Fitting an antibody to a Fusarium NmrA-like domain

How does an antibody hold a surface where greasy side chains lie among polar groups? Nonpolar atoms gain from being covered, but a polar group stripped of water needs a new partner. This site on an NmrA-like domain-containing protein from Fusarium poses that problem across a helix, the loop after it and nearby strands.

Target sequence: MKLVIGGSTGYLGAEVVRQALSHPLITSVVALARRETHIPKGIDTQIAQSKFKSLTCSGFKDYPQDVRSEISDADACIWLIAITPARSST

Starting antibody Fv: VH: EVQLVESGGGLVQPGGSLRLSCATSGFTFSNHHMSWVRQPPGKALEWLGFILNSSNSDTTEYSASVKGRFSISRDNSQSILYLQMNTLRAEDSATYYCARIKDSLFVSEYWGQGTSVTVSS VL: DIVMTQSPSSLAVSAGEKVTMSCKSSQSLFFLIFNRYILAWYQQKPGQSPKLLIYWASKRASGVPDRFTGSGSGTDFTLTINGVQAEDLAVYYCKQAYSGFTFGGGTKLELK

All structures and outcomes here are computed predictions, and none has been measured. Antibody residues carry H: for the heavy chain or L: for the light chain, target residues have no prefix, and numbering is sequential along each chain. Each mutant is built from and compared with the template, the best design so far.

At the start, CDR-L1 lies against the target helix around Q19, while H:F50, H:F106 and L:F101 gather around L25 in the loop.

What happens with L:F31A + L:L32F, at neighboring positions in CDR-L1? Predicted affinity is far lower. In the template, L:F31 rests against Q19, H23 and I26, while L:L32 covers E15 and V16 and hydrogen-bonds to Q19 through its backbone. The mutant cannot be placed reliably on the target. Removing one ring may leave a hollow and adding another may crowd the helix, but the effects cannot be separated.

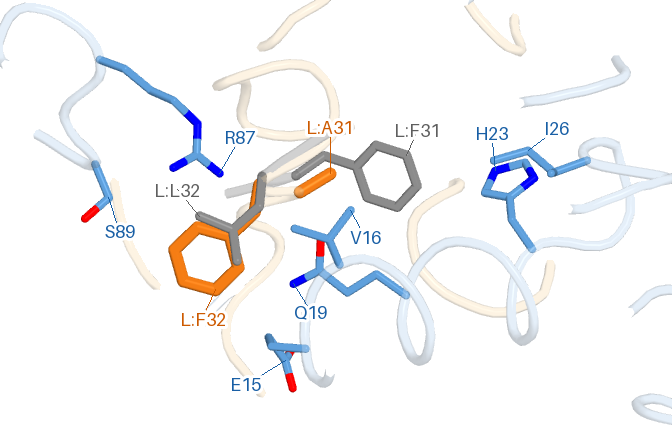
L:F31A + L:L32F near E15, V16, Q19, H23 and I26, with old side chains gray, new ones orange and target residues blue. In every panel, a dashed line is a polar contact in that particular model; the text counts only contacts that most of the models share.

How does L:F31L + L:A97I fare? It brings a predicted loss. Leucine at L:31 reaches Q19 but no longer H23 or I26, and nearby L:I33 slips off Q19 and A20. In CDR-L3, L:I97 keeps the backbone hydrogen bond that alanine makes to H23, so the missing ring is the likelier cause.

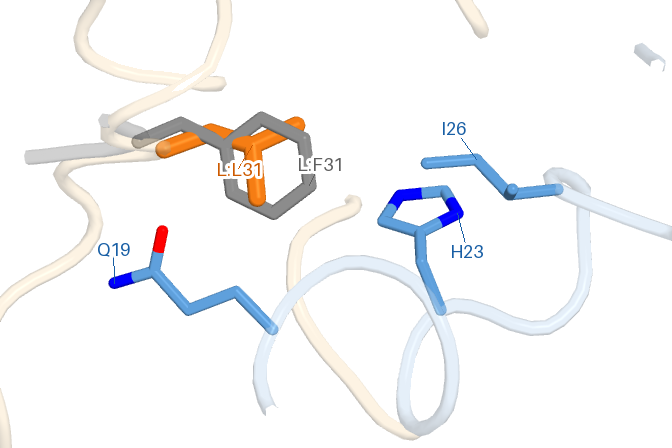
L:F31L beside target Q19, H23 and I26.

What about L:F31L + L:F34P? This pair is predicted to be severely damaging. It replaces both the ring spanning Q19, H23 and I26 and the ring lying on M1, and no dependable bound structure emerges. Proline also restricts the backbone and could reshape CDR-L1, though there are no new contacts to confirm this.

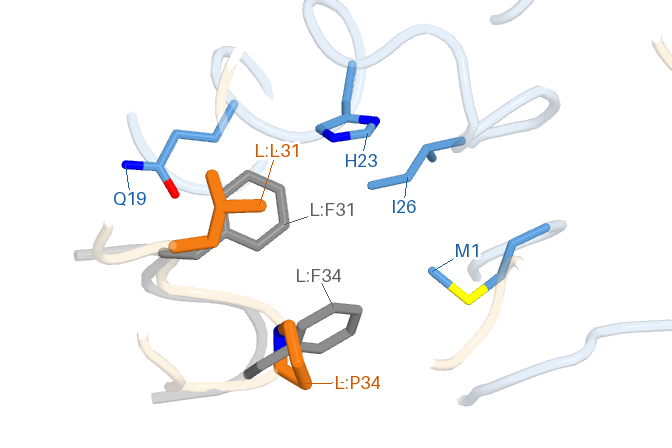
L:F31L + L:F34P with target M1, Q19, H23 and I26.

What does H:L52Q + H:S104A do in the heavy chain? The predicted effect is negative. H:L52 in CDR-H2 only grazes P24, L25 and T27, whereas glutamine hydrogen-bonds to the P24 backbone, and H:H33 settles against L25. Position H:104 in CDR-H3 skims M1 either way. The contacts do not explain the loss, though the new bond may fail to repay the cost of taking an amide out of water.

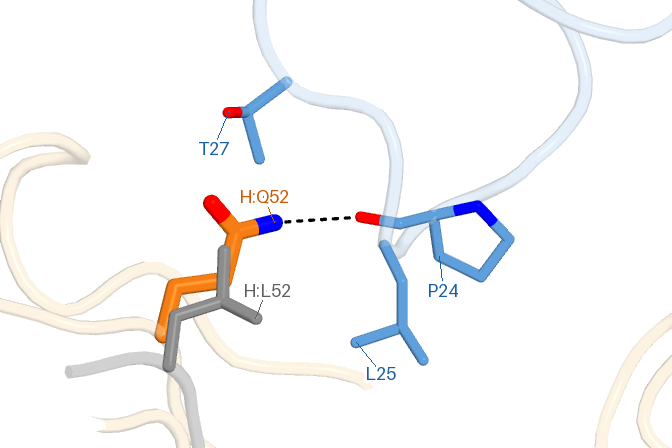
H:L52Q beside target P24, L25 and T27.

How does the site respond to H:F106L + L:F101L? A large predicted loss follows. In the template, H:F106 of CDR-H3 presses on H23, L25 and I26, and L:F101 of CDR-L3 also meets L25. The mutant has no trustworthy placement. Leucine is hydrophobic too, but probably cannot cover this loop as a broad ring does.

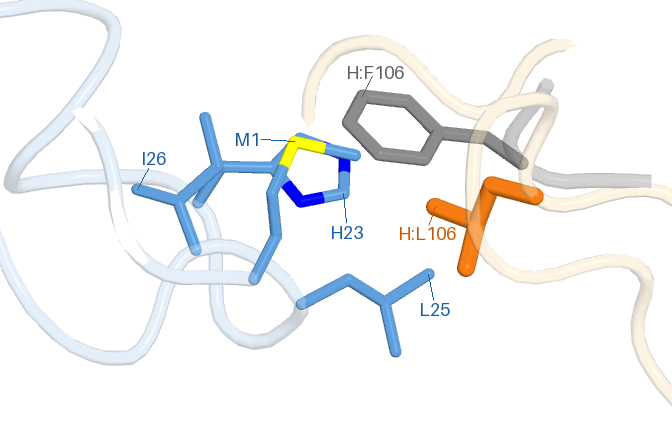
H:F106L, with the mutant laid onto the template's pose, near target M1, H23, L25 and I26.

Where does H:H33Y + L:G100T lead? Predicted affinity is higher, and this mutant replaces the starting design as the template. Histidine at H:33 in CDR-H1 hardly reaches L25. Tyrosine lies against it and hydrogen-bonds to the backbone of M1 and L25, plausibly suiting this mixed surface with its ring and hydroxyl. L:T100 brushes P24 where glycine has no lasting contact, and the L:S99 backbone gains a hydrogen bond to H23, so either substitution may contribute.

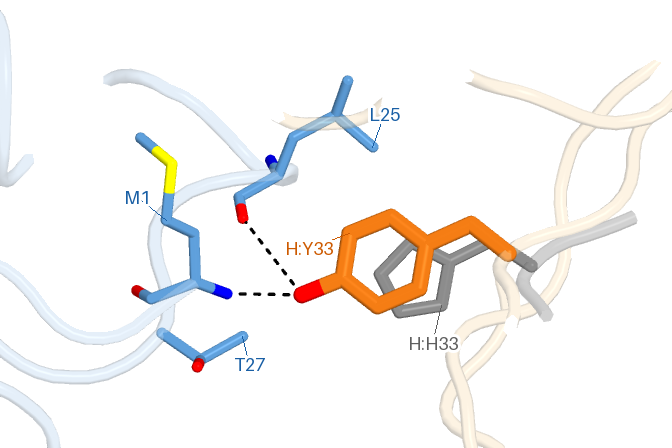
H:H33Y among target M1, L25 and T27.

What comes of H:L52F + L:F34H? The pair is predicted to be neutral, and the template stays. Phenylalanine at H:52 turns glancing contact with P24, L25 and T27 into close packing, and H:I101 joins in at L25. However, histidine at L:34 lets go of M1, and H:Y33 loses its bond to the L25 backbone. Gains and losses may cancel.

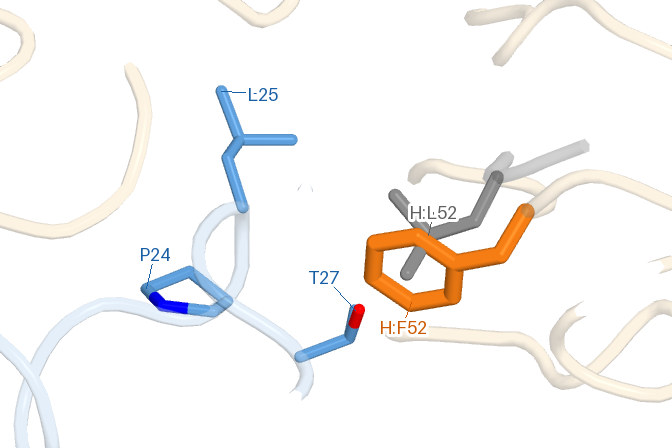
H:L52F beside target P24, L25 and T27.

And H:D103Y + L:Y98W? These substitutions are predicted to be tolerated, without a gain, and are not kept. Aspartate at H:103 in CDR-H3 scarcely meets M1, while tyrosine lies against M1 and D75 and hydrogen-bonds to D75. Tryptophan at L:98 trades a hydrogen bond to Q19 for packing, and the L:F30 backbone also loses its bond to Q19. A better fit in one place may offset a poorer one in the other.

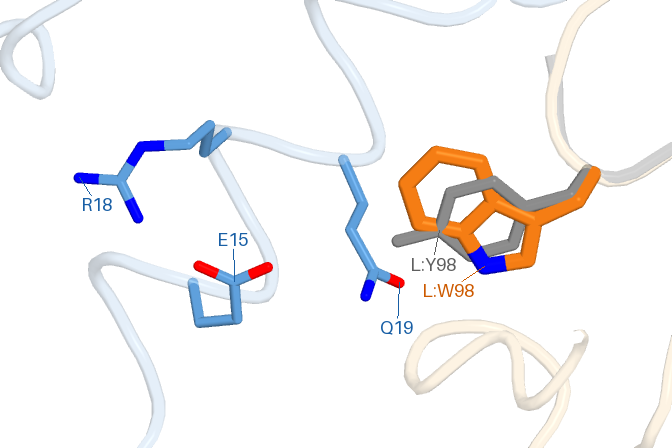
L:Y98W near target E15, R18 and Q19.

What is the effect of H:N56D + H:D103K? It is predicted to be beneficial, and both substitutions enter the template. Aspartate at H:56 in CDR-H2 keeps asparagine's packing and hydrogen bond with T27 and adds a bond to the M1 backbone. Lysine at H:103 forms a salt bridge with D75, putting an opposite charge where a like charge was. The L:Y98 backbone gains a bond to H23, while H:Y33 loses its bond to L25. Better polar pairing is a reasonable explanation, though neither substitution is tested alone.

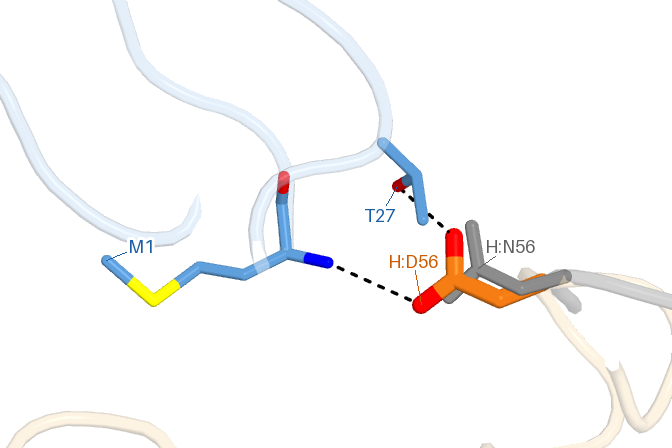
H:N56D with target M1 and T27.

How does L:F31I + L:I33L compare? Predicted affinity is lower. Leucine at L:33 keeps L3, A20 and I78, adds I5 and V16, and exchanges packing on Q19 for a backbone hydrogen bond. Its neighbors also gain hydrophobic contacts. Yet isoleucine at L:31 only skims Q19 and H23, both it and H:F106 lose I26, and the bonds from L:F30 and L:Y98 to Q19 disappear. Wider coverage of the helix and strands apparently cannot make up for this.

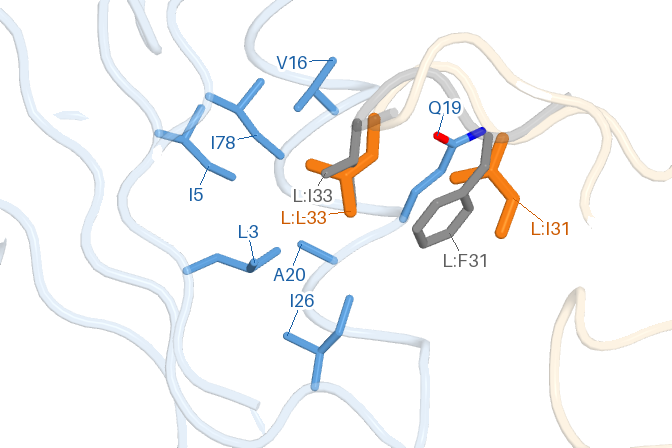
L:F31I + L:I33L among target L3, I5, V16, Q19, A20, I26 and I78.

What follows from H:Y33F + H:F106L? The predicted effect is strongly negative. Phenylalanine at H:33 sits against M1 and L25 but has no hydroxyl to bond to the M1 backbone. Leucine at H:106 merely brushes M1, H23 and L25, where the ring covers these and I26. L:F34 loses M1 as well. New contacts from H:L52 to L25 and L:L32 to L12 seem poor compensation.

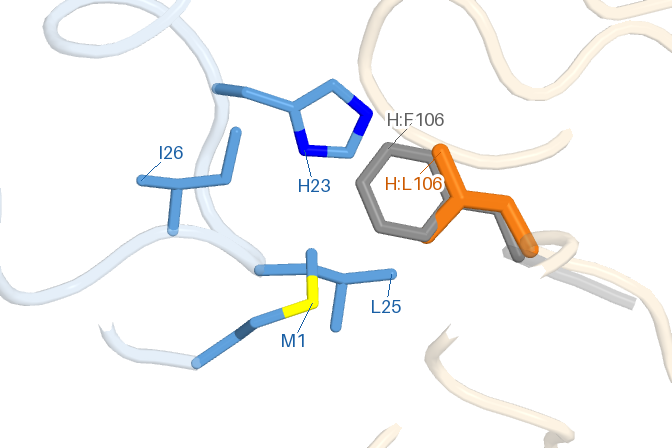
H:F106L beside target M1, H23, L25 and I26.

What does H:L52F + H:F106Y bring? It is predicted to be highly deleterious. Tyrosine at H:106 retains M1 and L25 but gives up H23 and I26, and H:F52 packs only against T27. The bonds from H:D56 to M1 and L:S99 to H23 vanish, as does the contact of H:E61 with P24. Since H:L52F appears in an earlier neutral pair, suspicion falls on the tyrosine, whose hydroxyl may fit badly in this largely nonpolar spot.

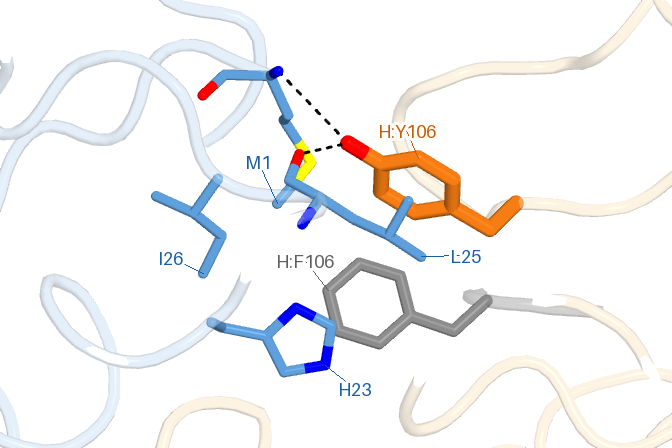
H:F106Y beside target M1, H23, L25 and I26.

How does CDR-H2 take H:F50I + H:D56P? The result is a predicted loss. Isoleucine at H:50 holds L25 but misses P24, which the ring also covers. Proline cannot reproduce aspartate's hydrogen bonds to M1 and T27 and makes no stable contact. H:Y33 regains its bond to L25, but H:F106 loses I26 and L:S99 loses H23, suggesting a looser fit along the loop.

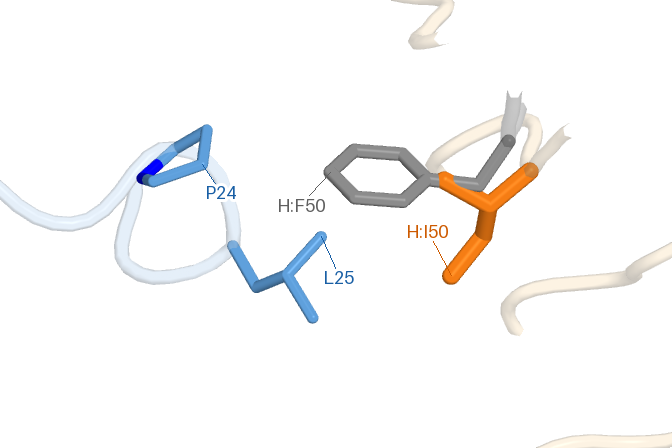
H:F50I next to target P24 and L25.

What happens with L:I33P + L:I38L in CDR-L1? Predicted affinity is far higher, and the mutant becomes the template. Isoleucine at L:33 contacts L3, Q19, A20 and I78, whereas proline leaves the strands and sits on the helix at V16, Q19 and A20. Position L:38 has no lasting target contact before or after. H:K103 gains packing on M1, while L:F30 and L:Y98 lose their bonds to Q19. These contacts hardly account for so large a gain. Proline may hold the loop in a suitable shape, or L:L38 may support it from within.

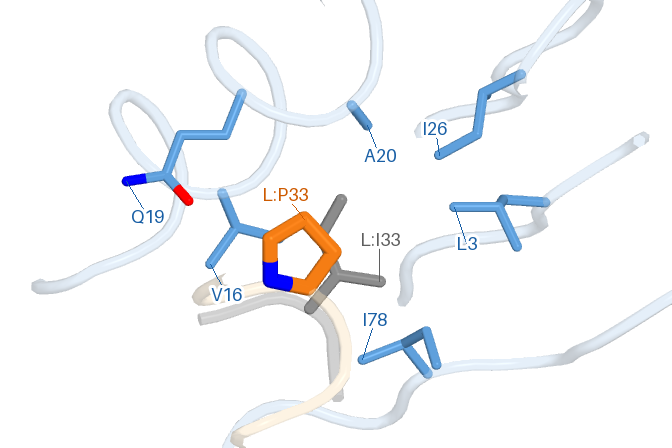
L:I33P among target L3, V16, Q19, A20, I26 and I78.

How does H:L52V + H:F106W turn out? Predicted affinity is about unchanged, so the template stands. Tryptophan covers M1, H23, L25 and I26 just as phenylalanine does, and valine at H:52 remains peripheral, grazing only L25. Seen beside the leucine and tyrosine mutants, this suggests that H:106 needs to cover the whole patch, which being aromatic does not guarantee.

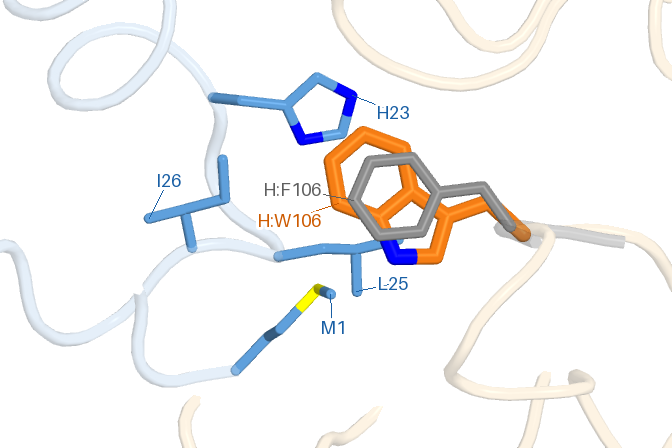
H:F106W beside target M1, H23, L25 and I26.

The best design carries H:H33Y + H:N56D + H:D103K + L:I33P + L:I38L + L:G100T. Its predicted affinity is far higher than that of the starting antibody, and its interface is modelled with confidence.

Final sequence: VH: EVQLVESGGGLVQPGGSLRLSCATSGFTFSNHYMSWVRQPPGKALEWLGFILNSSDSDTTEYSASVKGRFSISRDNSQSILYLQMNTLRAEDSATYYCARIKKSLFVSEYWGQGTSVTVSS VL: DIVMTQSPSSLAVSAGEKVTMSCKSSQSLFFLPFNRYLLAWYQQKPGQSPKLLIYWASKRASGVPDRFTGSGSGTDFTLTINGVQAEDLAVYYCKQAYSTFTFGGGTKLELK

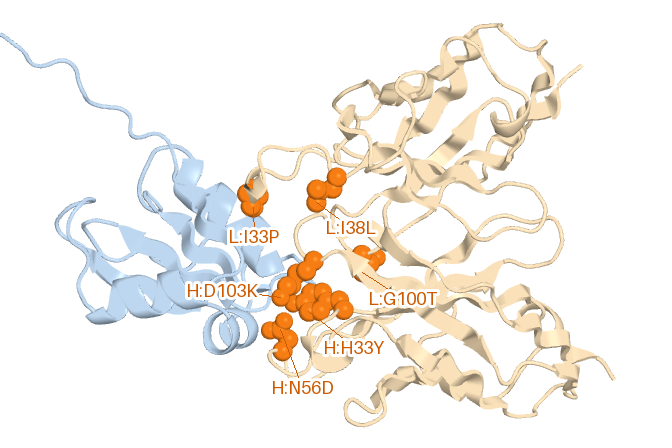
The whole final complex, with the target pale blue, the antibody pale orange and side chains that differ from the start as orange spheres.

What, then, does this target want? The predictions favor broad hydrophobic rings around its loop: phenylalanine at L:31 across Q19, H23 and I26, phenylalanine or tryptophan at H:106, and H:F50 and L:F101 against L25. Around that core they favor matched polar partners, with tyrosine at H:33 for the M1 backbone, aspartate at H:56 for M1 and T27, lysine at H:103 for D75, and the CDR-L3 backbone for H23. On the helix they favor L:L32 followed by proline at L:33, accompanied by leucine at L:38.

The predictions disfavor smaller aliphatic side chains at L:31, leucine or tyrosine at H:106, and the mutants with proline at L:34 or H:56. Extra contacts at H:52 come with no predicted gain. Because substitutions are tested in pairs, each single-position preference is an inference, but the pattern favors keeping the aromatic cover on the loop intact while refining its surroundings.